Reading the interface of a minibinder against an EF-Tu domain

The starting design is a 93-residue helical minibinder that rests its first and third helices mainly against loops of the target, the translation elongation factor EFTu/EF1A C-terminal domain-containing protein from a Flavobacteriales bacterium.

Target: MSTSSEIFAQIAFLSTKNGGRSVPFGQGFSPKLVFDSSPCEYFTIFNLSDSDTLFPGDQIKLQLQIKGNPGIHLHKGASFILLEGQRTIGSGTIMDILSEQ

Starting design: SEEEEKRRRFYQRLIPRLEDFKERNRGDPPRRRALAAMIDFARLVLAHIGAASAADHRFTMEMLNILEGGGPFDAVAAAVRAQRRRFRRAIRR

Predicted complex (target, then binder):
């Protein structure tokens, strides 16, 4: 039974004008992830170094951990949104599942 | 170095966003003061990027997170001006 999964995803962060963050973010950033197919929220950990920075409006591919057990919702091609509190700050698609623990 | 280029790109992208943010907040003087201090600091660091450190980046990110959370803006301005003085002293050694 896995308690976390590592994925490679393409993510589009909302621009500030479209309701995203006002400022960039970096190491320690831990948004919640919600699959389009389920209302459940999952904690994430982004794999960022102390020199990595993400800007609102960026479209990027990166590795992240999803904490918990999403079951059937975790598959290549799955779509999701990212939340900071109640605010949607981005969306993405799973490109590859790197590991499940 | 690759780390230096990452830092250079960060400050290059940050400055115009802070300038735009400042223009959008004409009715909020404390926020404008904090943003002005951040811009001034970021410009100084960019001009001396070889002296920039991971600690400067961490400090900048901490201040940005406080700005995102809505304050306290005058404390941010003061902290940023102090950091600018420390950075300026460091580049004179």
């Amino acid at each position: 039974m896995s308690t976390s999964s590592e994925i490679f995803a393409q993510i589009a962060f909302l621009s500030t004008k479209n309701g995203g963050r006002s400022v960039p973010f970096g190491q320690g950033f831990s948004p919640k992830l919600v699959f389009d197919s389920s209302p459940c929220e999952y904690f994430t950990i982004f794999n960022l170094s102390d020199s990595d920075t993400l800007f609102p409006g960026d479209q990027i591919k990166l590795q992240l951990q999803i904490k918990g057990n999403p079951g059937i919702h975790l598959h290549k091609g799955a779509s999701f949104i990212l939340l900071e509190g109640q605010r949607t700050i981005g969306s993405g698609t799973i490109m590859d599942i790197l590991s499940e623990q | 170095s690759e780390e230096e280029e990452k830092r250079r790109r960060f400050y290059q992208r940050l400055i115009p966003r802070l300038e735009d943010f400042k223009e959008r907040n004409r009715g909020d003087p404390p926020r404008r003061r904090a943003l002005a201090a951040m811009i001034d600091f970021a410009r100084l660091v960019l001009a001396h990027i070889g002296a920039a450190s991971a600690a400067d980046h961490r400090f900048t990110m901490e201040m940005l997170n406080i700005l995102e959370g809505g304050g306290p803006f005058d404390a941010v301005a003061a902290a940023v001006r102090a950091q600018r003085r420390r950075f300026r002293r460091a580049i004179r050694r």

All structures and binding effects here are predicted by computer, not measured. From helix 1, the binder's F10, R13, L14, R17 and F21 cover the target's S22, V23, P24, T53 and F55. From helix 3, H57, M61, L64, N65 and E68 meet the target's R21 to F25 stretch and its loop around S51. Each design mutates the baseline, the best binder so far.

According to the structural model, L14A+E68K greatly decreases binding. The binder can no longer be placed reliably. L14 lay against target P24, while E68 hydrogen-bonded to the backbone of target S22 and V23 and formed a salt bridge with R87. Alanine probably leaves a gap, and lysine would bring positive charge toward an arginine.

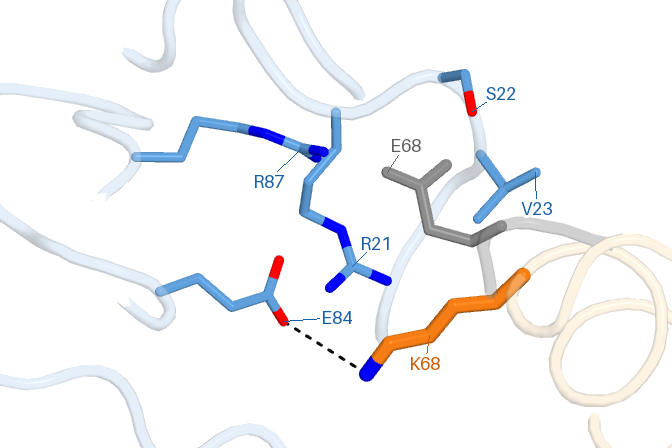
E68K beside target R21, S22, V23, E84 and R87, with the old side chain gray, the new one orange and the target's residues blue. Dashes in these pictures mark polar contacts in a single prediction; a bond that most other predictions lack is treated as absent in the text.

For the F21V+E68Y variant, the interface is predicted to bind far worse, again without a dependable placement. Valine has less reach than the ring that covered target S22 and V23, and tyrosine is bulky and uncharged where a carboxylate sat. Either could be responsible.

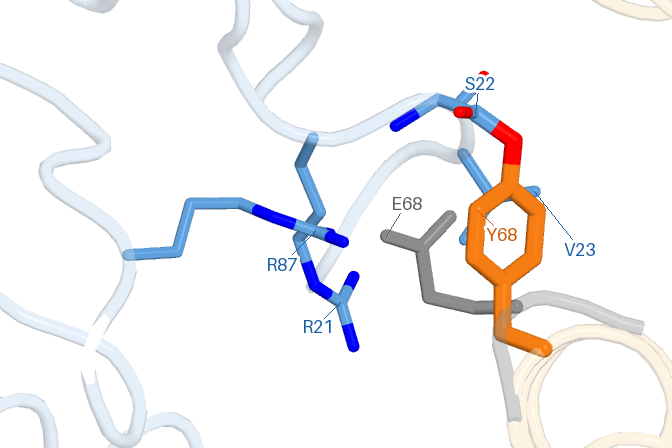
E68Y with target R21, S22, V23 and R87.

Predicted binding by L14F+H57E trails the baseline by a wide margin, and the binder's position becomes uncertain. H57 hydrogen-bonded to target T53 and the backbone of D50. Glutamate may be repelled by this acidic loop, while phenylalanine may crowd target P24.

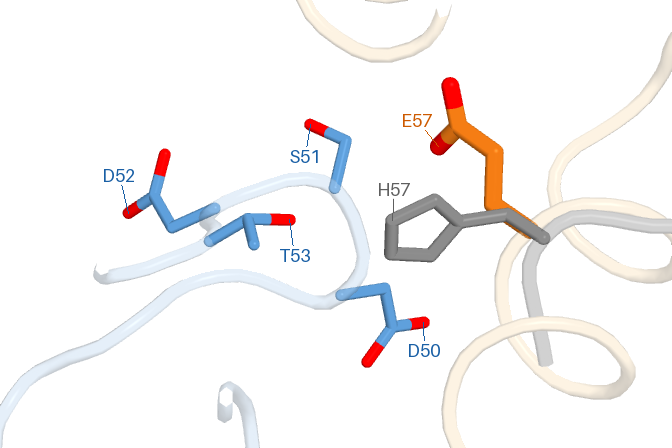
H57E with target D50, S51, D52 and T53.

K6R+E68N is modelled as a much worse binder than the baseline, with no trustworthy complex. Arginine keeps the charge that paired K6 with target D52, but asparagine is shorter than glutamate and neutral. The latter seems the harsher change, though neither is tested alone.

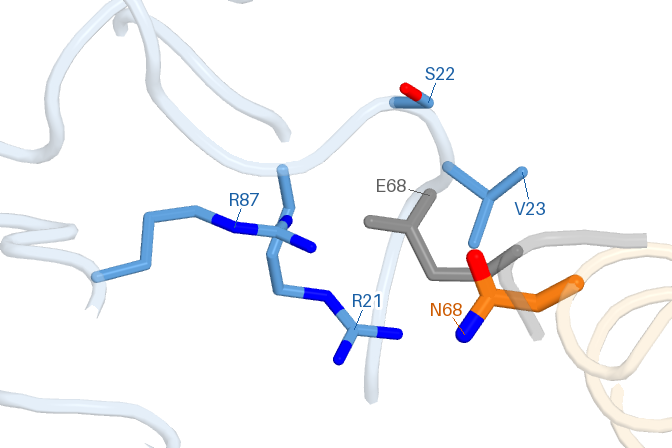
E68N with target R21, S22, V23 and R87.

The M61A+N65V variant looks like a far worse binder in the prediction, which finds no settled arrangement. Alanine presumably cannot reach target F25 as methionine did, and valine's side chain cannot repeat N65's hydrogen bond to target R21. The starting design remains the baseline.

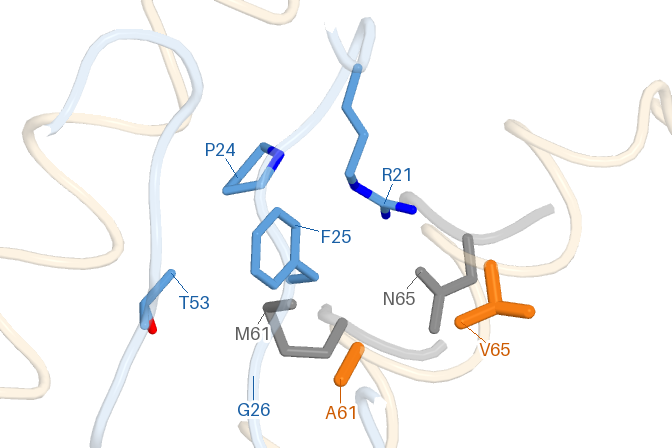
M61A and N65V with target R21, P24, F25, G26 and T53.

On this prediction, R17H+A54R would make binding stronger. R17 leaned on target F55. Histidine keeps that contact, adds P56 and hydrogen-bonds to the backbone of target S22, so a compact polar ring seems suited to bridging the two loops. Binder R54, replacing an alanine without steady contacts, only grazes target D50, and binder M61 now also reaches target T53. Both mutations enter the baseline.

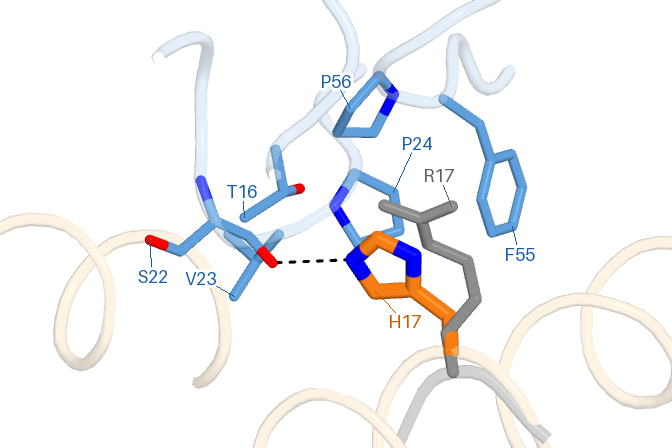
R17H with target T16, S22, V23, P24, F55 and P56.

According to the model, E23D+H57F increases binding. Binder position 23 has no lasting target contact either way. F57 gives up histidine's hydrogen bonds and lies against target S51 and T53, while binder F10 gains contact with target P24. Nonpolar contact may be worth more here than those bonds. Both mutations carry forward.

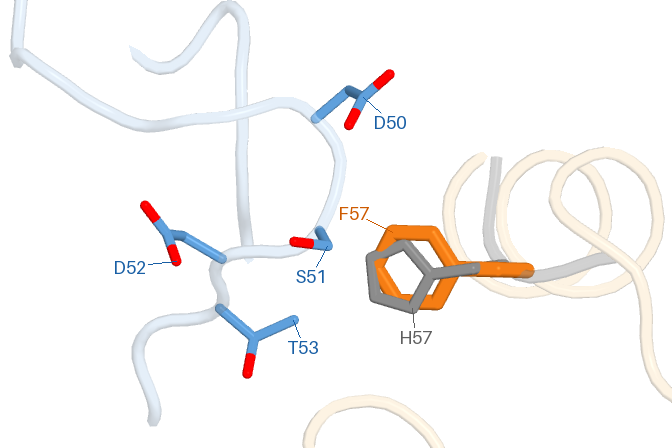
H57F with target D50, S51, D52 and T53.

For K6E+F10N, the computed interface binds far worse. E6 hydrogen-bonds to target S51 but turns the salt bridge with D52 into a meeting of like charges. N10 hydrogen-bonds to target S51 and T53 yet abandons P24 and F55. Binder F57 loses its contacts, and M61 leaves target F25. The new hydrogen bonds apparently cannot make up for this.

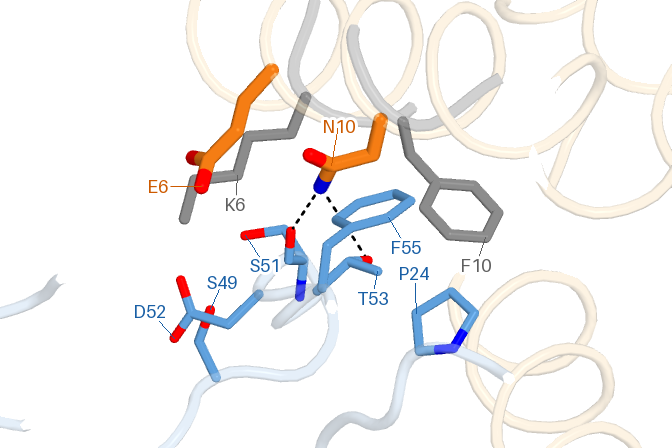
F10N and K6E with target P24, S49, S51, D52, T53 and F55.

Modelled binding by F10L+F21W falls far behind the baseline. Leucine still meets target T53 and F55 but misses P24, while tryptophan covers the same S22 and V23 as before. Binder K6 and F57 even add contacts, so the contacts leave the size of the drop unexplained.

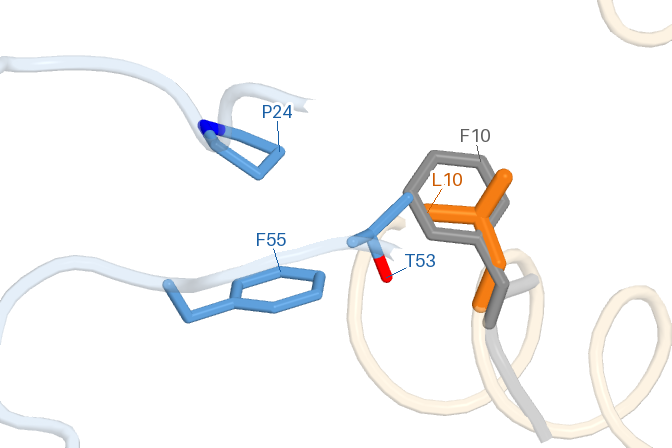
F10L with target P24, T53 and F55.

F57S+E68Q is predicted to be a worse binder than the baseline. Serine loses the ring's hold on target S51 and T53, and binder M61 also leaves T53. Glutamine keeps the backbone hydrogen bonds to target S22 and V23 but not the salt bridge to R87. Unlike the earlier replacements of E68, it preserves glutamate's shape, which may be why a complex survives.

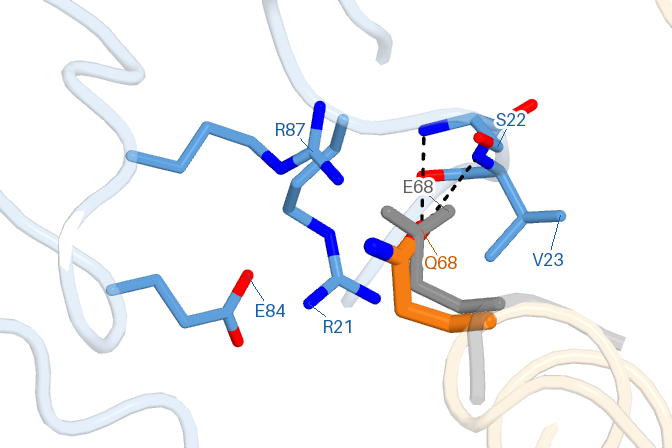
E68Q with target R21, S22, V23, E84 and R87.

The F10K+E68D variant looks much weaker in the model, which cannot dock it convincingly. Lysine puts a charge where the ring met target P24, T53 and F55. Aspartate retains glutamate's charge but is one carbon shorter, perhaps too short to serve both the target backbone and R87.

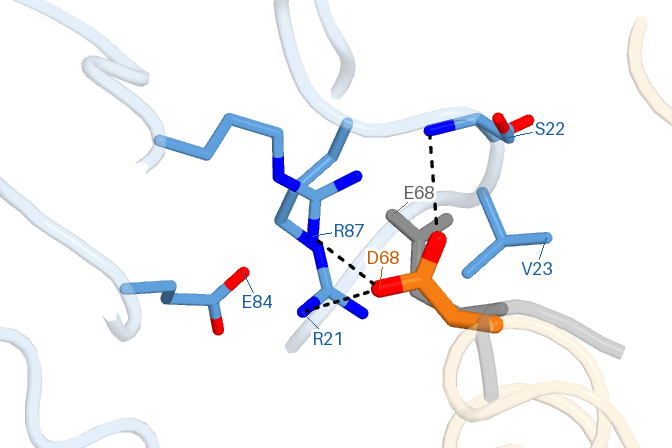
E68D with target R21, S22, V23, E84 and R87.

On this prediction, F10D+L14Y would make binding far weaker. D10 hydrogen-bonds to target T53 and touches F55, while Y14 spreads from P24 onto both, taking over the old ring's partners. Binder R7 gains contacts, but K6 loses its salt bridge and H17 loses target S22 and F55. A ring moved one helical turn along seems a poor substitute.

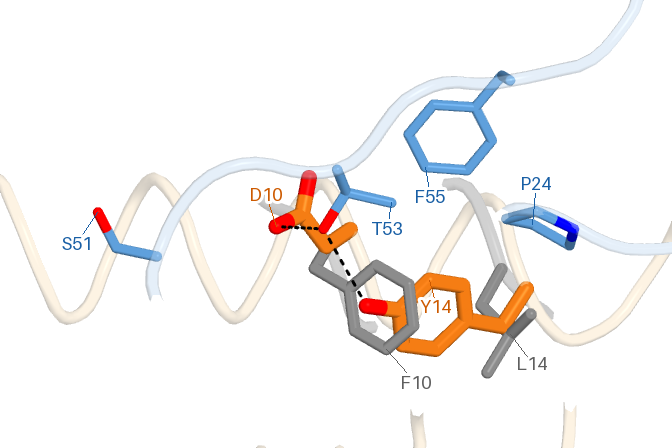
F10D and L14Y with target P24, S51, T53 and F55.

According to the structural model, F21N+R24K decreases binding. Asparagine exchanges the ring's coverage of target S22 and V23 for a hydrogen bond to the S22 backbone. Binder R24 only brushed target K17, and lysine makes no steady contact, so the lost nonpolar surface is the likelier cause.

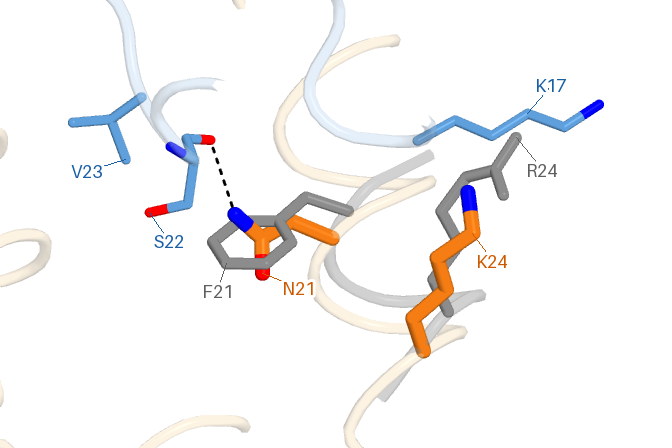
F21N and R24K with target K17, S22 and V23.

For L14K+F21N, the interface is expected to bind far worse, and no reliable complex emerges. F21N still allowed one in the previous design, which points toward L14K. A charged lysine is probably ill suited to leucine's place against target P24.

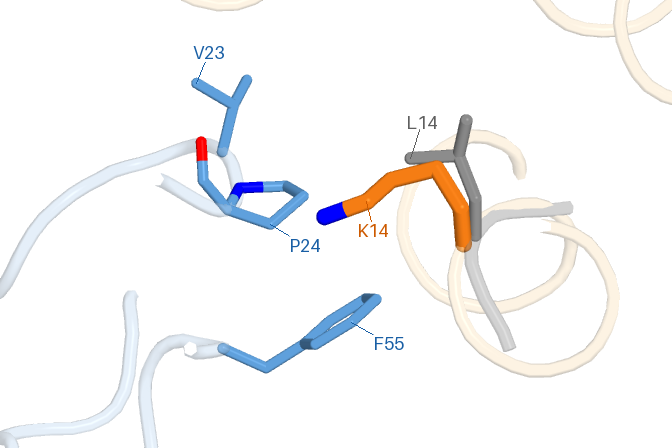
L14K with target V23, P24 and F55, the variant laid onto the earlier design's pose.

Predicted binding by E4R+R26P surpasses the baseline. Neither binder position, in helix 1 and a loop respectively, holds a steady target contact before or after. However, binder K6 gains a hydrogen bond to target S49 and contact with S51, and R7 hydrogen-bonds to S51. The effect appears indirect, perhaps through reseating helix 1 or adding positive charge toward the acidic loop. Both mutations join the baseline.

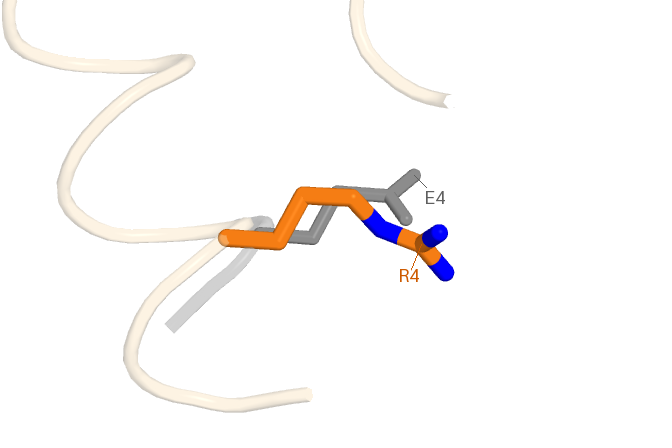
E4R, with no target residue close enough to be drawn.

E3W+R58G is computed to be a worse binder than the baseline. Tryptophan rests against target S51 in place of glutamate's hydrogen bond. Glycine removes binder R58's salt bridge with target D50 and may loosen helix 3. The hydrogen bonds just gained by K6 and R7 also disappear.

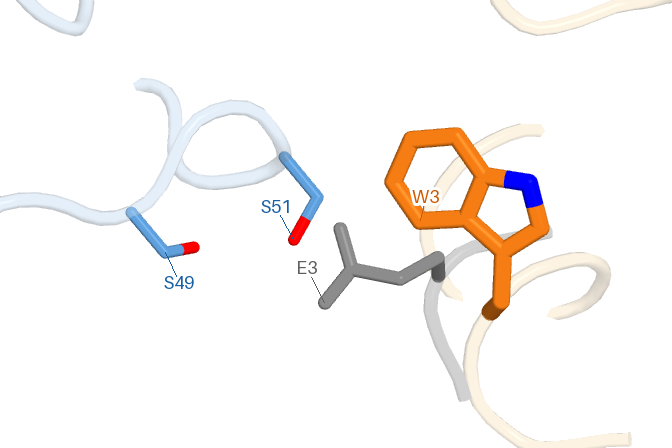
E3W with target S49 and S51.

The K6R+L14H variant looks like a far worse binder in the model. Arginine hydrogen-bonds to target S51 but loses lysine's links to S49 and D52, so charge alone does not preserve them. Histidine only skims target P24 and F55, and binder E3, R7 and H17 each lose a hydrogen bond.

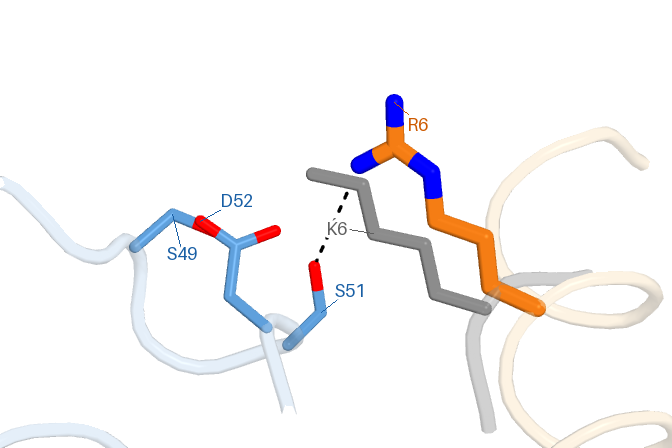
K6R with target S49, S51 and D52.

On this prediction, R24Q+F57S would make binding much weaker. Binder position 24 stays at the fringe of target T16 and K17, while serine again gives up S51 and T53, and binder K6 and R7 lose contacts with that loop. Both designs containing F57S decline, suggesting that the ring matters.

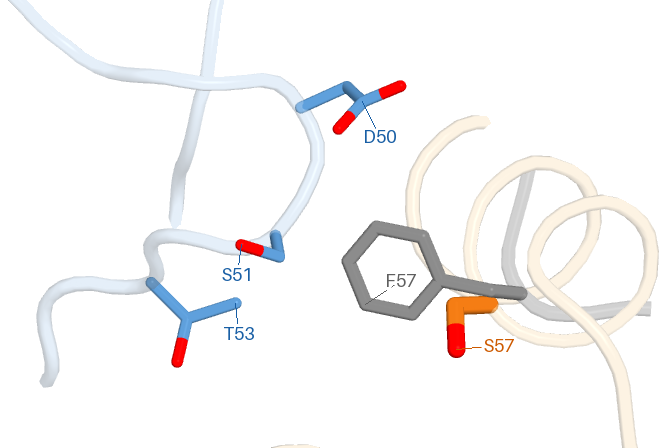
F57S with target D50, S51 and T53.

The best design overall carries E4R+R17H+E23D+R26P+A54R+H57F and is predicted to bind far better than the start, with a confidently modelled interface.

Final design: SEEREKRRRFYQRLIPHLEDFKDRNPGDPPRRRALAAMIDFARLVLAHIGAASRADFRFTMEMLNILEGGGPFDAVAAAVRAQRRRFRRAIRR

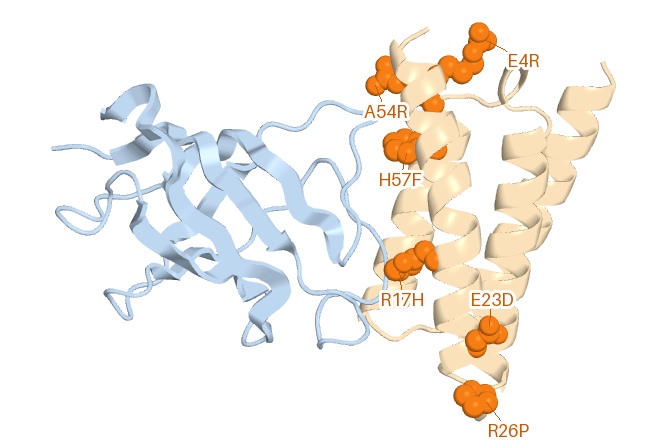
The whole final complex, with the target pale blue, the binder pale orange and the side chains that differ from the start as orange spheres.

Because the mutations come in pairs, each position's role is an inference. The predictions favor a nonpolar core, with binder F10 and L14 over target P24, T53 and F55, F21 and L64 at V23, M61 at F25, and F57 on S51 and T53. Around it they favor the polar ring of H17 between the loops and full-length E68 reaching the target's S22 and V23 backbone and R87. They also favor positive partners for the target's aspartates: K6 for D52, R13 for D58 and R58 for D50. They argue against shrinking core side chains or making them polar, enlarging L14 or F21, replacing E68, or putting acids at binder positions 6, 10 or 57.